Editing a nanobody against the UPF0102 protein VF_2212

The target is VF_2212, a protein of the UPF0102 family. The site on it combines a partly hydrophobic helical surface with neighbouring strands and charged loops.

Target sequence: MEKKQNKRAKGEFYELMAQRYLEQHQLTFIARNFQSKTGELDLIMRDQDSFVFVEVKYRNTSNFGSAQEMVTWQKQRKLQRTALFWLMKNKLSVEHTSFRFDVVAIHAQGKEINWIKNAIVEG

Starting nanobody: EVQLVESGGGLVQPGRSLTLSCAASGSTVGGDNFGWYRQAPGKQRELVAAILGEDAHQADSVKGRFTISRDNAKNSIYLQMNSLRPEDTALYYCARISLGRLKLKYWGQGTQVTVSS

Predicted starting complex, target first:
């Protein structure tokens, strides 16, 4: 129980770091930690006319692989389904709403931040 | 590829129930996202309900009255429609929801639901 609470608090710290980083790059904050039965969305931002669903990944060092290697096929499917659910709950047409999936990879306790646009694409 | 056939529509009195069926062939309904849409005469097509993985969504106009479900054993998607009202009168379509292309694929002519006294 304490390990889950510590992991959740650590995750919230890096999610806030990612949010601030993206705001510095002119994105607008919409929501954080949206959850459904299928999955969760770490961060939802707006880039002009597009919604941006952001997966935040973090590692203690910069020696491990790229952020794209950290998002499995199964995780990508869950993010996509959860994003569809969010759009529908907000009465947004899946057919006519512009959106994308980005990854923000944070390494070395925040010393490296890599923002990968369109990191998850429909195959 | 998946082919979908809608059935179960009909003429019913207000307050009654209907179950619509969407039978899939060509592949399984597991692992995909599905929605029920409807179009009344002179209106635009609207989402009624969607099943996205384990999540179900209902449009506000039918919330609490309509339930979407998936039966992998029968390879089918269902729409349970309770407490039907005249404004639910429409042609109902089952569609597979494709995320990356933002497109809906309709596989039949739909099934007509008419709610009238």
């Amino acid at each position: 129980m304490e390990k889950k609470q510590n992991k959740r608090a650590k995750g919230e710290f890096y999610e806030l770091m990612a949010q601030r980083y993206l705001e510095q790059h002119q994105l607008t904050f919409i929501a954080r930690n949206f959850q459904s039965k299928t999955g969760e969305l770490d961060l939802i931002m707006r880039d002009q006319d597009s919604f941006v669903f952001v997966e935040v990944k973090y590692r203690n060092t910069s020696n491990f692989g790229s952020a794209q290697e950290m998002v499995t096929w199964q995780k990508q499917r869950k993010l996509q389904r959860t994003a569809l659910f969010w759009l529908m709950k907000n009465k947004l047409s899946v057919e006519h709403t512009s959106f994308r999936f980005d990854v923000v990879a944070i390494h070395a306790q925040g010393k490296e931040i890599n923002w990968i646009k369109n990191a998850i694409v429909e195959g | 590829e998946v082919q979908l056939v809608e059935s179960g529509g009909g003429l019913v009195q207000p307050g009654r129930s209907l179950t619509l069926s969407c039978a899939a062939s060509g592949s399984t309904v597991g692992g995909d996202n599905f929605g029920w849409y409807r179009q009344a005469p002179g209106k635009q097509r609207e989402l009624v309900a969607a099943i996205l993985g384990e999540d179900a969504h209902q449009a506000d106009s039918v919330k609490g009255r309509f339930t979407i479900s998936r039966d992998n054993a029968k390879n089918s998607i269902y729409l349970q429609m309770n407490s039907l009202r005249p404004e639910d009168t429409a042609l109902y379509y089952c569609a597979r929801i494709s995320l990356g292309r933002l497109k809906l694929k309709y596989w039949g002519q739909g099934t007509q639901v008419t709610v009238s006294s």

Numbering is sequential along each chain and follows no antibody scheme. At the start, the binder's CDR1 loop meets target Arg77 and Arg81. CDR2 spans target Ser36 to Thr38 and the hydrophobic Leu84, Phe85 and Met88, while CDR3 reaches toward target Phe99, Phe101 and Glu122. Every judgement of binding here comes from a computed assessment of a modelled interface, so neither structures nor outcomes are measured. Each candidate is built on and compared with the baseline, the best design so far.

The first candidate puts arginine in place of Asp32 in CDR1, and predicted affinity stays about the same. The aspartate only grazes target Arg77 and Arg81, and the arginine only grazes Arg81, which may be why reversing the charge is tolerated. The starting design remains the baseline.

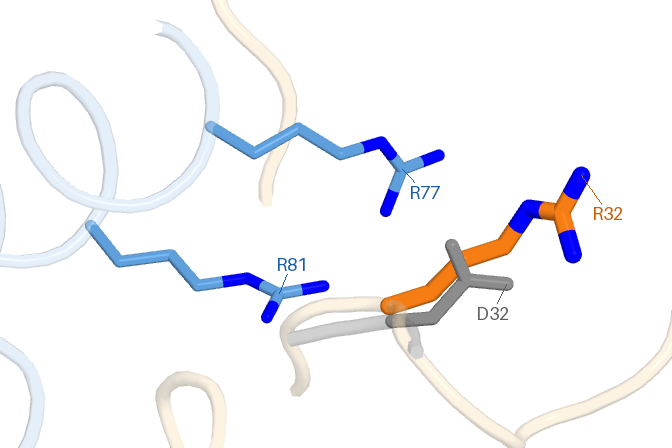
Arginine (orange) in place of Asp32 (gray), with target Arg77 and Arg81 (blue). Here and below, any dashes link polar atoms that lie close in one sampled model; some don't hold up in repeat predictions, and the text doesn't count them.

With methionine in place of Gly53 in CDR2, predicted affinity falls sharply. The glycine lies lightly against target Thr38 and Arg81, whereas the edited binder cannot be placed reliably. There is probably too little room for a long side chain, or the loop needs glycine's flexibility.

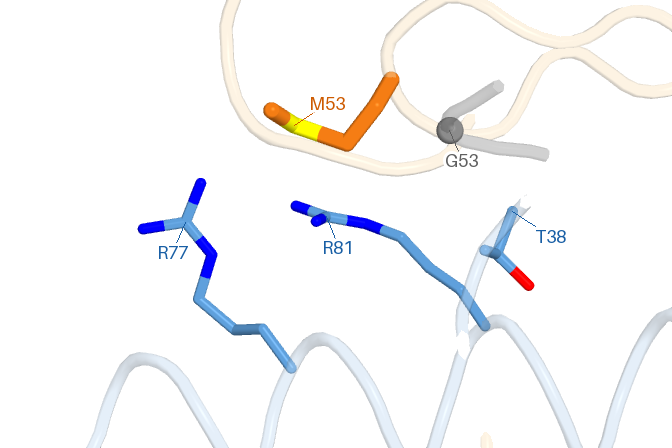
Methionine in place of Gly53, with target Thr38, Arg77 and Arg81.

The next candidate has aspartate in place of Gly31 in CDR1 and phenylalanine in place of Leu102 in CDR3. Predicted affinity rises, and both edits enter the baseline. Glycine offers target Arg77 and Arg81 only backbone hydrogen bonds, while the negatively charged aspartate forms salt bridges with both. Neither residue at binder position 102 makes lasting contact, so charge pairing is a plausible explanation, although the edits are not tested separately.

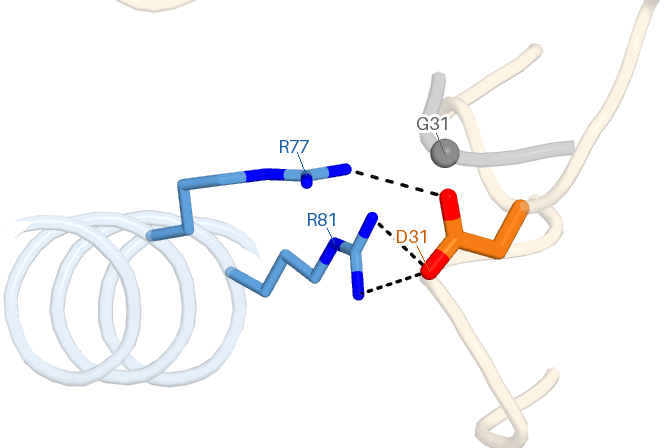
Aspartate in place of Gly31, with target Arg77 and Arg81.

Isoleucine in place of Gly100 in CDR3 makes predicted affinity fall. It rests against target Glu122, which the glycine hardly reaches, but binder Asp31 loses its packing with target Arg81, as does binder Ile97 with target Leu84. A hydrophobic group beside a carboxylate seems poor compensation, and Gly100 stays.

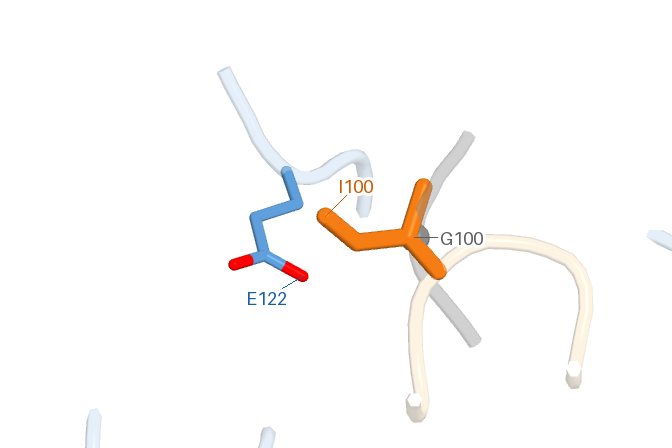
Isoleucine in place of Gly100, with target Glu122.

With isoleucine in place of Leu99 in CDR3, predicted affinity rises, and the edit is kept. Both isomers lie against target Gln80, Leu84, Phe99 and Phe101. Isoleucine also reaches target Glu122, to which binder Ser98 now makes a hydrogen bond. Branching nearer the backbone may fit this largely hydrophobic patch better.

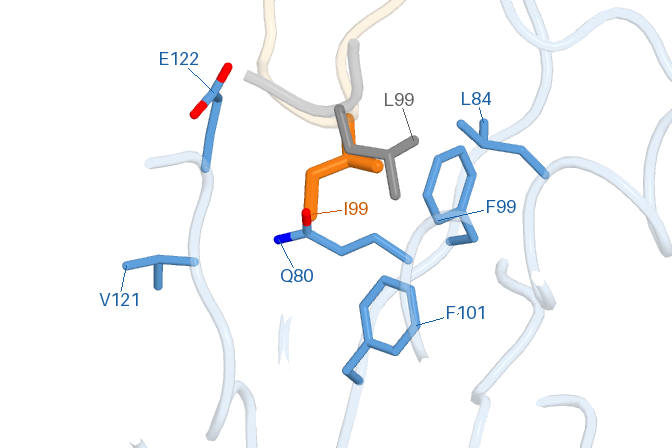
Isoleucine in place of Leu99, with target Gln80, Leu84, Phe99, Phe101, Val121 and Glu122.

Next door, glycine goes in place of Ser98, and predicted affinity rises, giving a new baseline. The serine's hydrogen bond to target Glu122 disappears, leaving only glancing contacts. Binder Gly30 gains a backbone hydrogen bond to target Arg81, while binder Asp31 loses its salt bridge and packing there. These exchanges do not readily explain the gain, though glycine may let CDR3 settle more comfortably.

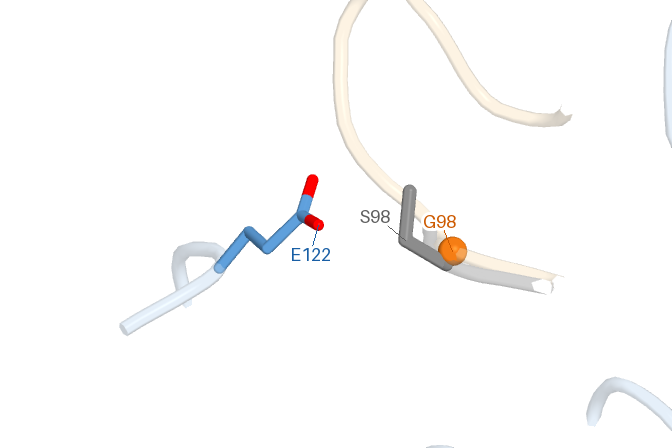
Glycine in place of Ser98, with target Glu122.

A candidate with isoleucine in place of Ala50 in CDR2 sees predicted affinity fall. Either residue contacts target Met88, but with isoleucine present, binder Leu52 loses both its own contact with Met88 and its backbone hydrogen bond to target Thr38. The larger side chain appears to crowd its neighbour, and alanine is retained.

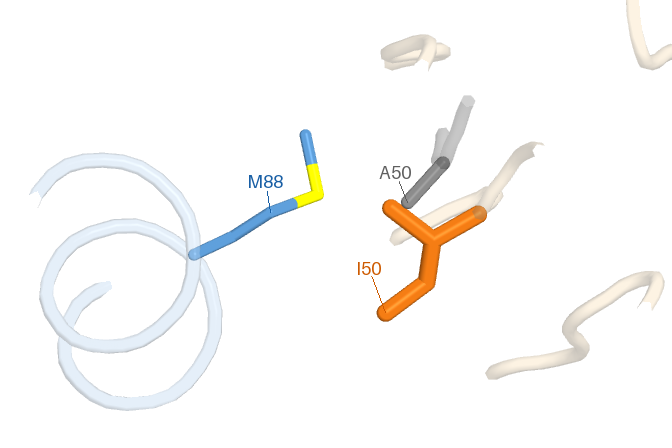
Isoleucine in place of Ala50, with target Met88.

Threonine in place of Asp32 leaves predicted affinity essentially level. Both side chains merely brush target Arg81, suggesting that the charge here contributes little. The baseline is unchanged.

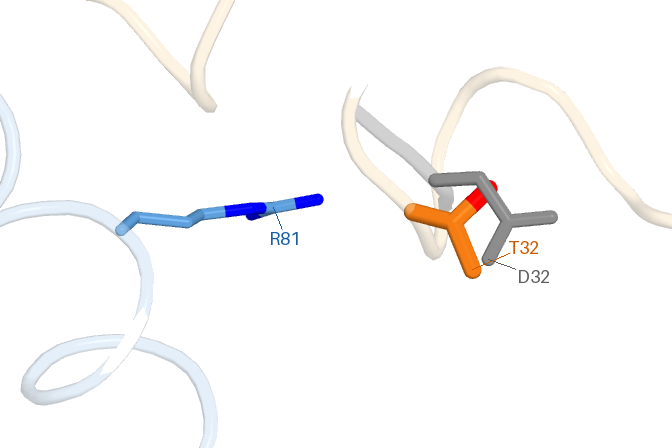
Threonine in place of Asp32, with target Arg81.

Two CDR2 edits come together, glutamine in place of Glu54 and serine in place of Asp55, and predicted affinity falls. In the baseline, both acidic residues lie against target Lys37 and hydrogen-bond to Thr38, and Asp55 also bonds to target Ser36 and the Lys37 backbone. Glutamine holds no steady contact, and serine only skims the loop. Losing this network is the likely cost, though the share of each edit is unknown. Neither is kept.

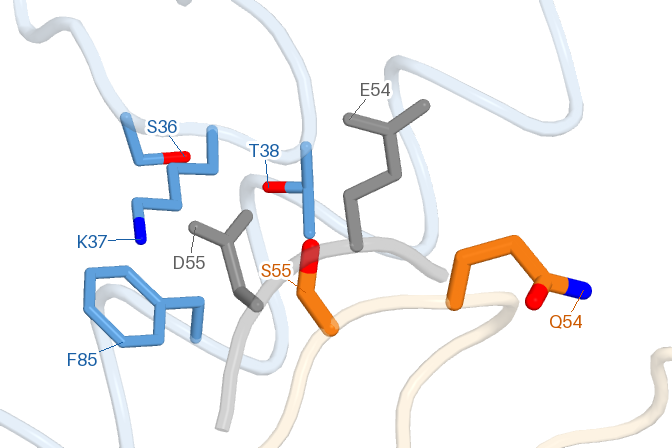
Glutamine in place of Glu54 and serine in place of Asp55, with target Ser36, Lys37, Thr38 and Phe85.

Another CDR2 candidate carries glycine in place of Leu52, tyrosine in place of Asp55 and glycine in place of His57. Predicted affinity falls steeply, and no dependable binding pose emerges. Between them, the original residues cover target Leu84, Phe85 and Met88 and hydrogen-bond along Ser36 to Thr38. The combination presumably strips away hydrophobic and polar anchors at once.

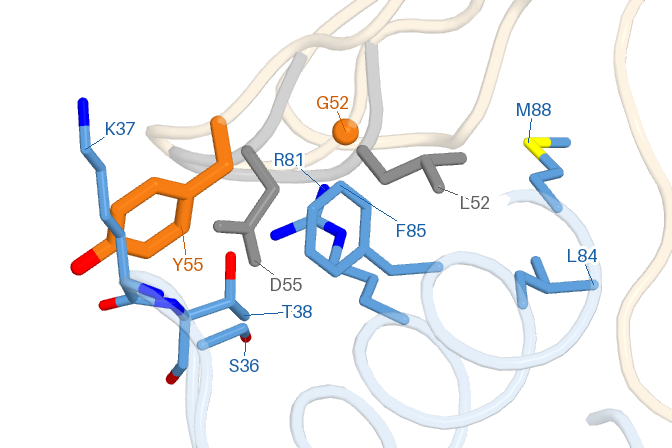
Glycine in place of Leu52 and tyrosine in place of Asp55, laid onto the baseline's pose, with target Ser36 to Thr38, Leu84, Phe85 and Met88.

When histidine stands in place of Gly98 in CDR3, predicted affinity falls. It makes a hydrogen bond to target Glu122 that glycine lacks, but CDR2 gives up some contact with target Lys37 and Thr38. Serine and histidine both bond to Glu122 and both trail glycine, so small size or backbone freedom seems to matter more than that bond.

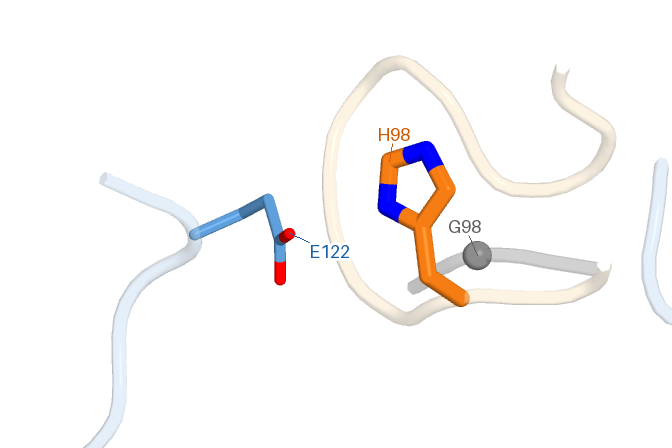
Histidine in place of Gly98, with target Glu122.

With isoleucine in place of both Asp32 in CDR1 and Leu52 in CDR2, predicted affinity falls, and the baseline stands. Binder position 32 remains on the fringe. Ile52 keeps contact with target Thr38, Leu84 and Met88 but trades Phe85 for Arg81. Since other edits at position 32 are neutral, losing contact with the aromatic ring is the likelier cause, though this pair cannot prove it.

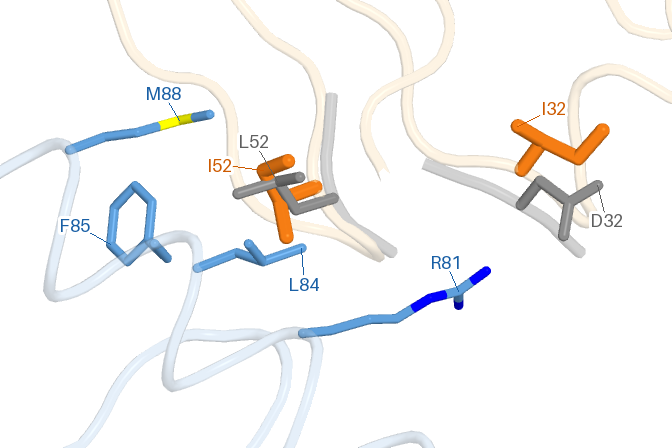
Isoleucine in place of both Asp32 and Leu52, with target Arg81, Leu84, Phe85 and Met88.

Valine in place of Ile97 in CDR3 makes little difference to predicted affinity. Although one carbon smaller, it still sits against target Leu84, apparently supplying enough hydrophobic surface. The baseline keeps isoleucine.

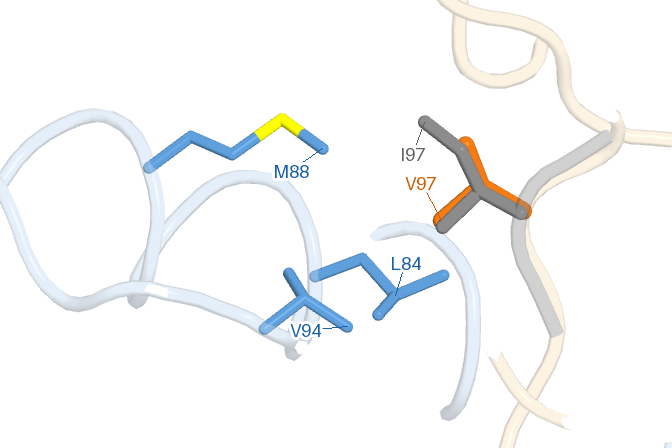
Valine in place of Ile97, with target Leu84, Met88 and Val94.

Lysine in place of Ile97 brings a large fall in predicted affinity. The modelling finds no trustworthy arrangement, so the new contacts are unknown. Isoleucine and valine both meet target Leu84, and burying a charged amine against that nonpolar surface would probably be costly.

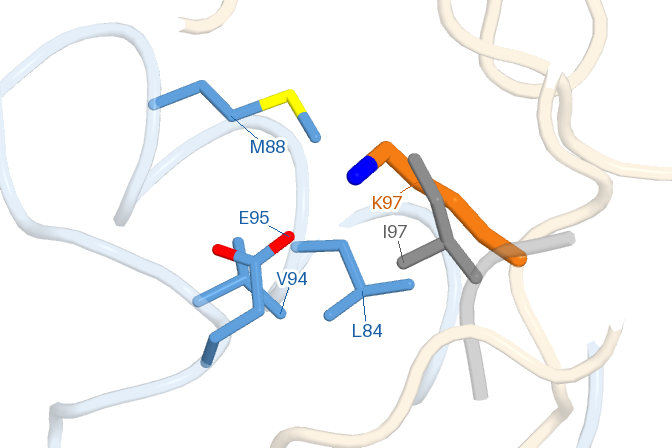
Lysine in place of Ile97, with target Leu84, Met88, Val94 and Glu95.

With aspartate in place of Leu52 in CDR2, predicted affinity falls far below the baseline's, and the binder's position becomes uncertain. Leucine nestles among target Leu84, Phe85 and Met88. A carboxylate there would have to shed water with few polar partners to replace it, which likely explains the loss.

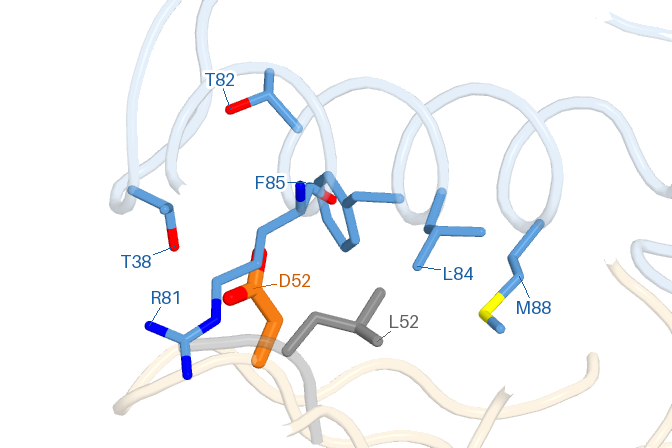
Aspartate in place of Leu52, laid onto the baseline's pose, with target Thr38, Arg81, Leu84, Phe85 and Met88.

One candidate edits every CDR, with serine in place of Asn33, threonine in place of Ala56 and leucine in place of Phe102. Predicted affinity rises, and all three are carried forward. Serine gives up the asparagine's hydrogen bond to target Arg81, and threonine, like alanine, scarcely reaches target Phe85. Leucine lies against target Glu122, whereas phenylalanine has no regular partner. The contacts offer no clear explanation, and no single edit can take the credit.

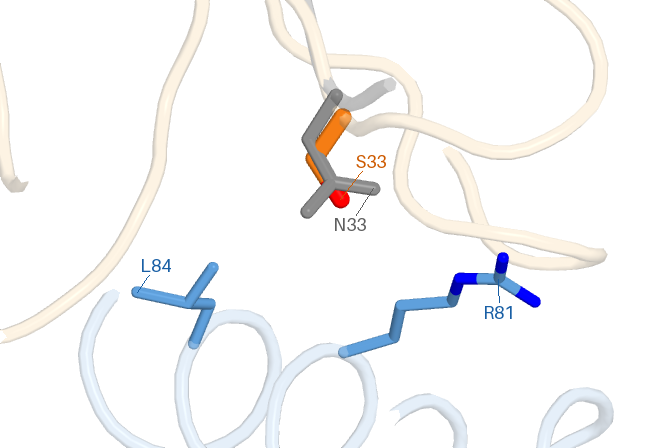
Serine in place of Asn33, with target Arg81 and Leu84.

Given tyrosine in place of Asp32, predicted affinity holds roughly steady, so the edit is not adopted. In this baseline the aspartate forms a salt bridge with target Arg77, while tyrosine only brushes Arg77 and Arg81. New backbone hydrogen bonds, from binder Gly30 to target Arg81 and binder Ile99 to target Gly123, may offset the loss.

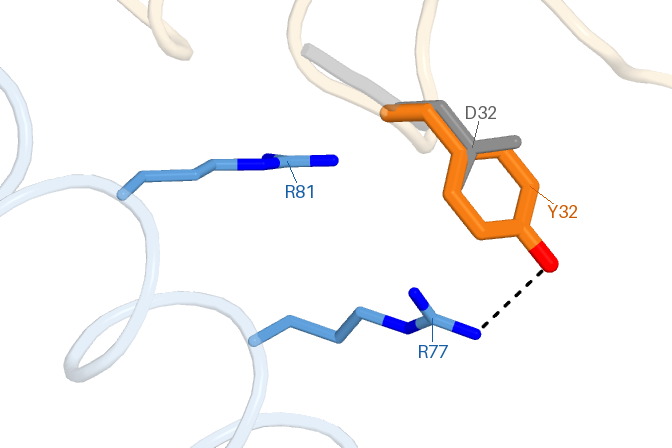
Tyrosine in place of Asp32, with target Arg77 and Arg81.

Phenylalanine in place of Ala50 in CDR2 makes predicted affinity fall heavily. The ring keeps contact with target Met88 and adds Phe85, yet binder Leu52 again parts from Met88. Binder Asp31 also loses a backbone hydrogen bond to target Arg77, and framework Arg45 its salt bridge with target Glu95. As with isoleucine, bulk here seems to unsettle the surrounding fit.

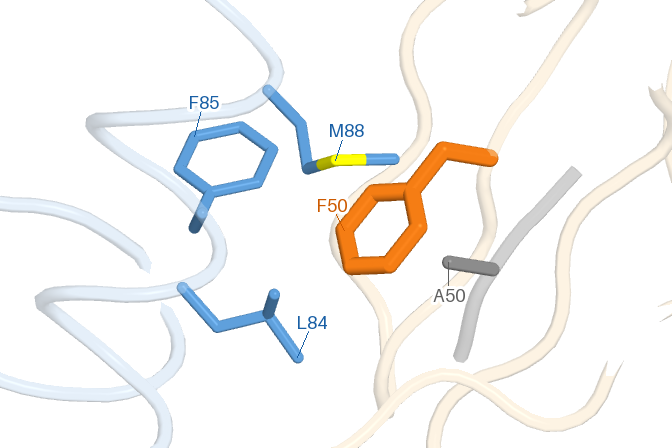
Phenylalanine in place of Ala50, with target Leu84, Phe85 and Met88.

The best design overall has aspartate in place of Gly31, serine in place of Asn33, threonine in place of Ala56, glycine in place of Ser98 and isoleucine in place of Leu99, with position 102 back at leucine. Its predicted affinity is far above the start's, and its interface is modelled with confidence.

Final nanobody: EVQLVESGGGLVQPGRSLTLSCAASGSTVGDDSFGWYRQAPGKQRELVAAILGEDTHQADSVKGRFTISRDNAKNSIYLQMNSLRPEDTALYYCARIGIGRLKLKYWGQGTQVTVSS

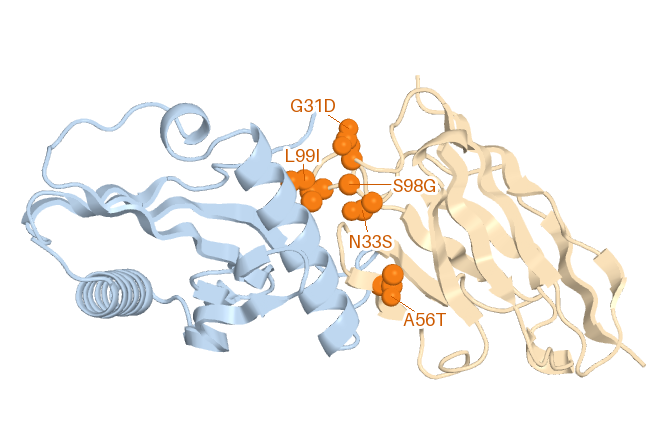
The final complex, with the target pale blue, the binder pale orange and side chains that differ from the start as orange spheres.

The predictions favor a binder with a closely fitted hydrophobic centre. That means leucine at position 52 against target Leu84, Phe85 and Met88, a small alanine at 50 beside Met88, isoleucine or valine at 97 against Leu84, and isoleucine at 99 against target Phe99 and Phe101. Around this centre they favor acidic residues, with binder Glu54 and Asp55 along target Ser36 to Thr38 and binder Asp31 near target Arg77 and Arg81. That evidence comes from combined edits, as does the support for Ser33 and Thr56, and in the final model Asp31 holds the arginines through its backbone.

Glycine is preferred at binder positions 53, 98 and 100, while position 32 accepts varied chemistry. The predictions argue against charge at 52 or 97, bulk at 50, and adding a local contact at the expense of the fit around it.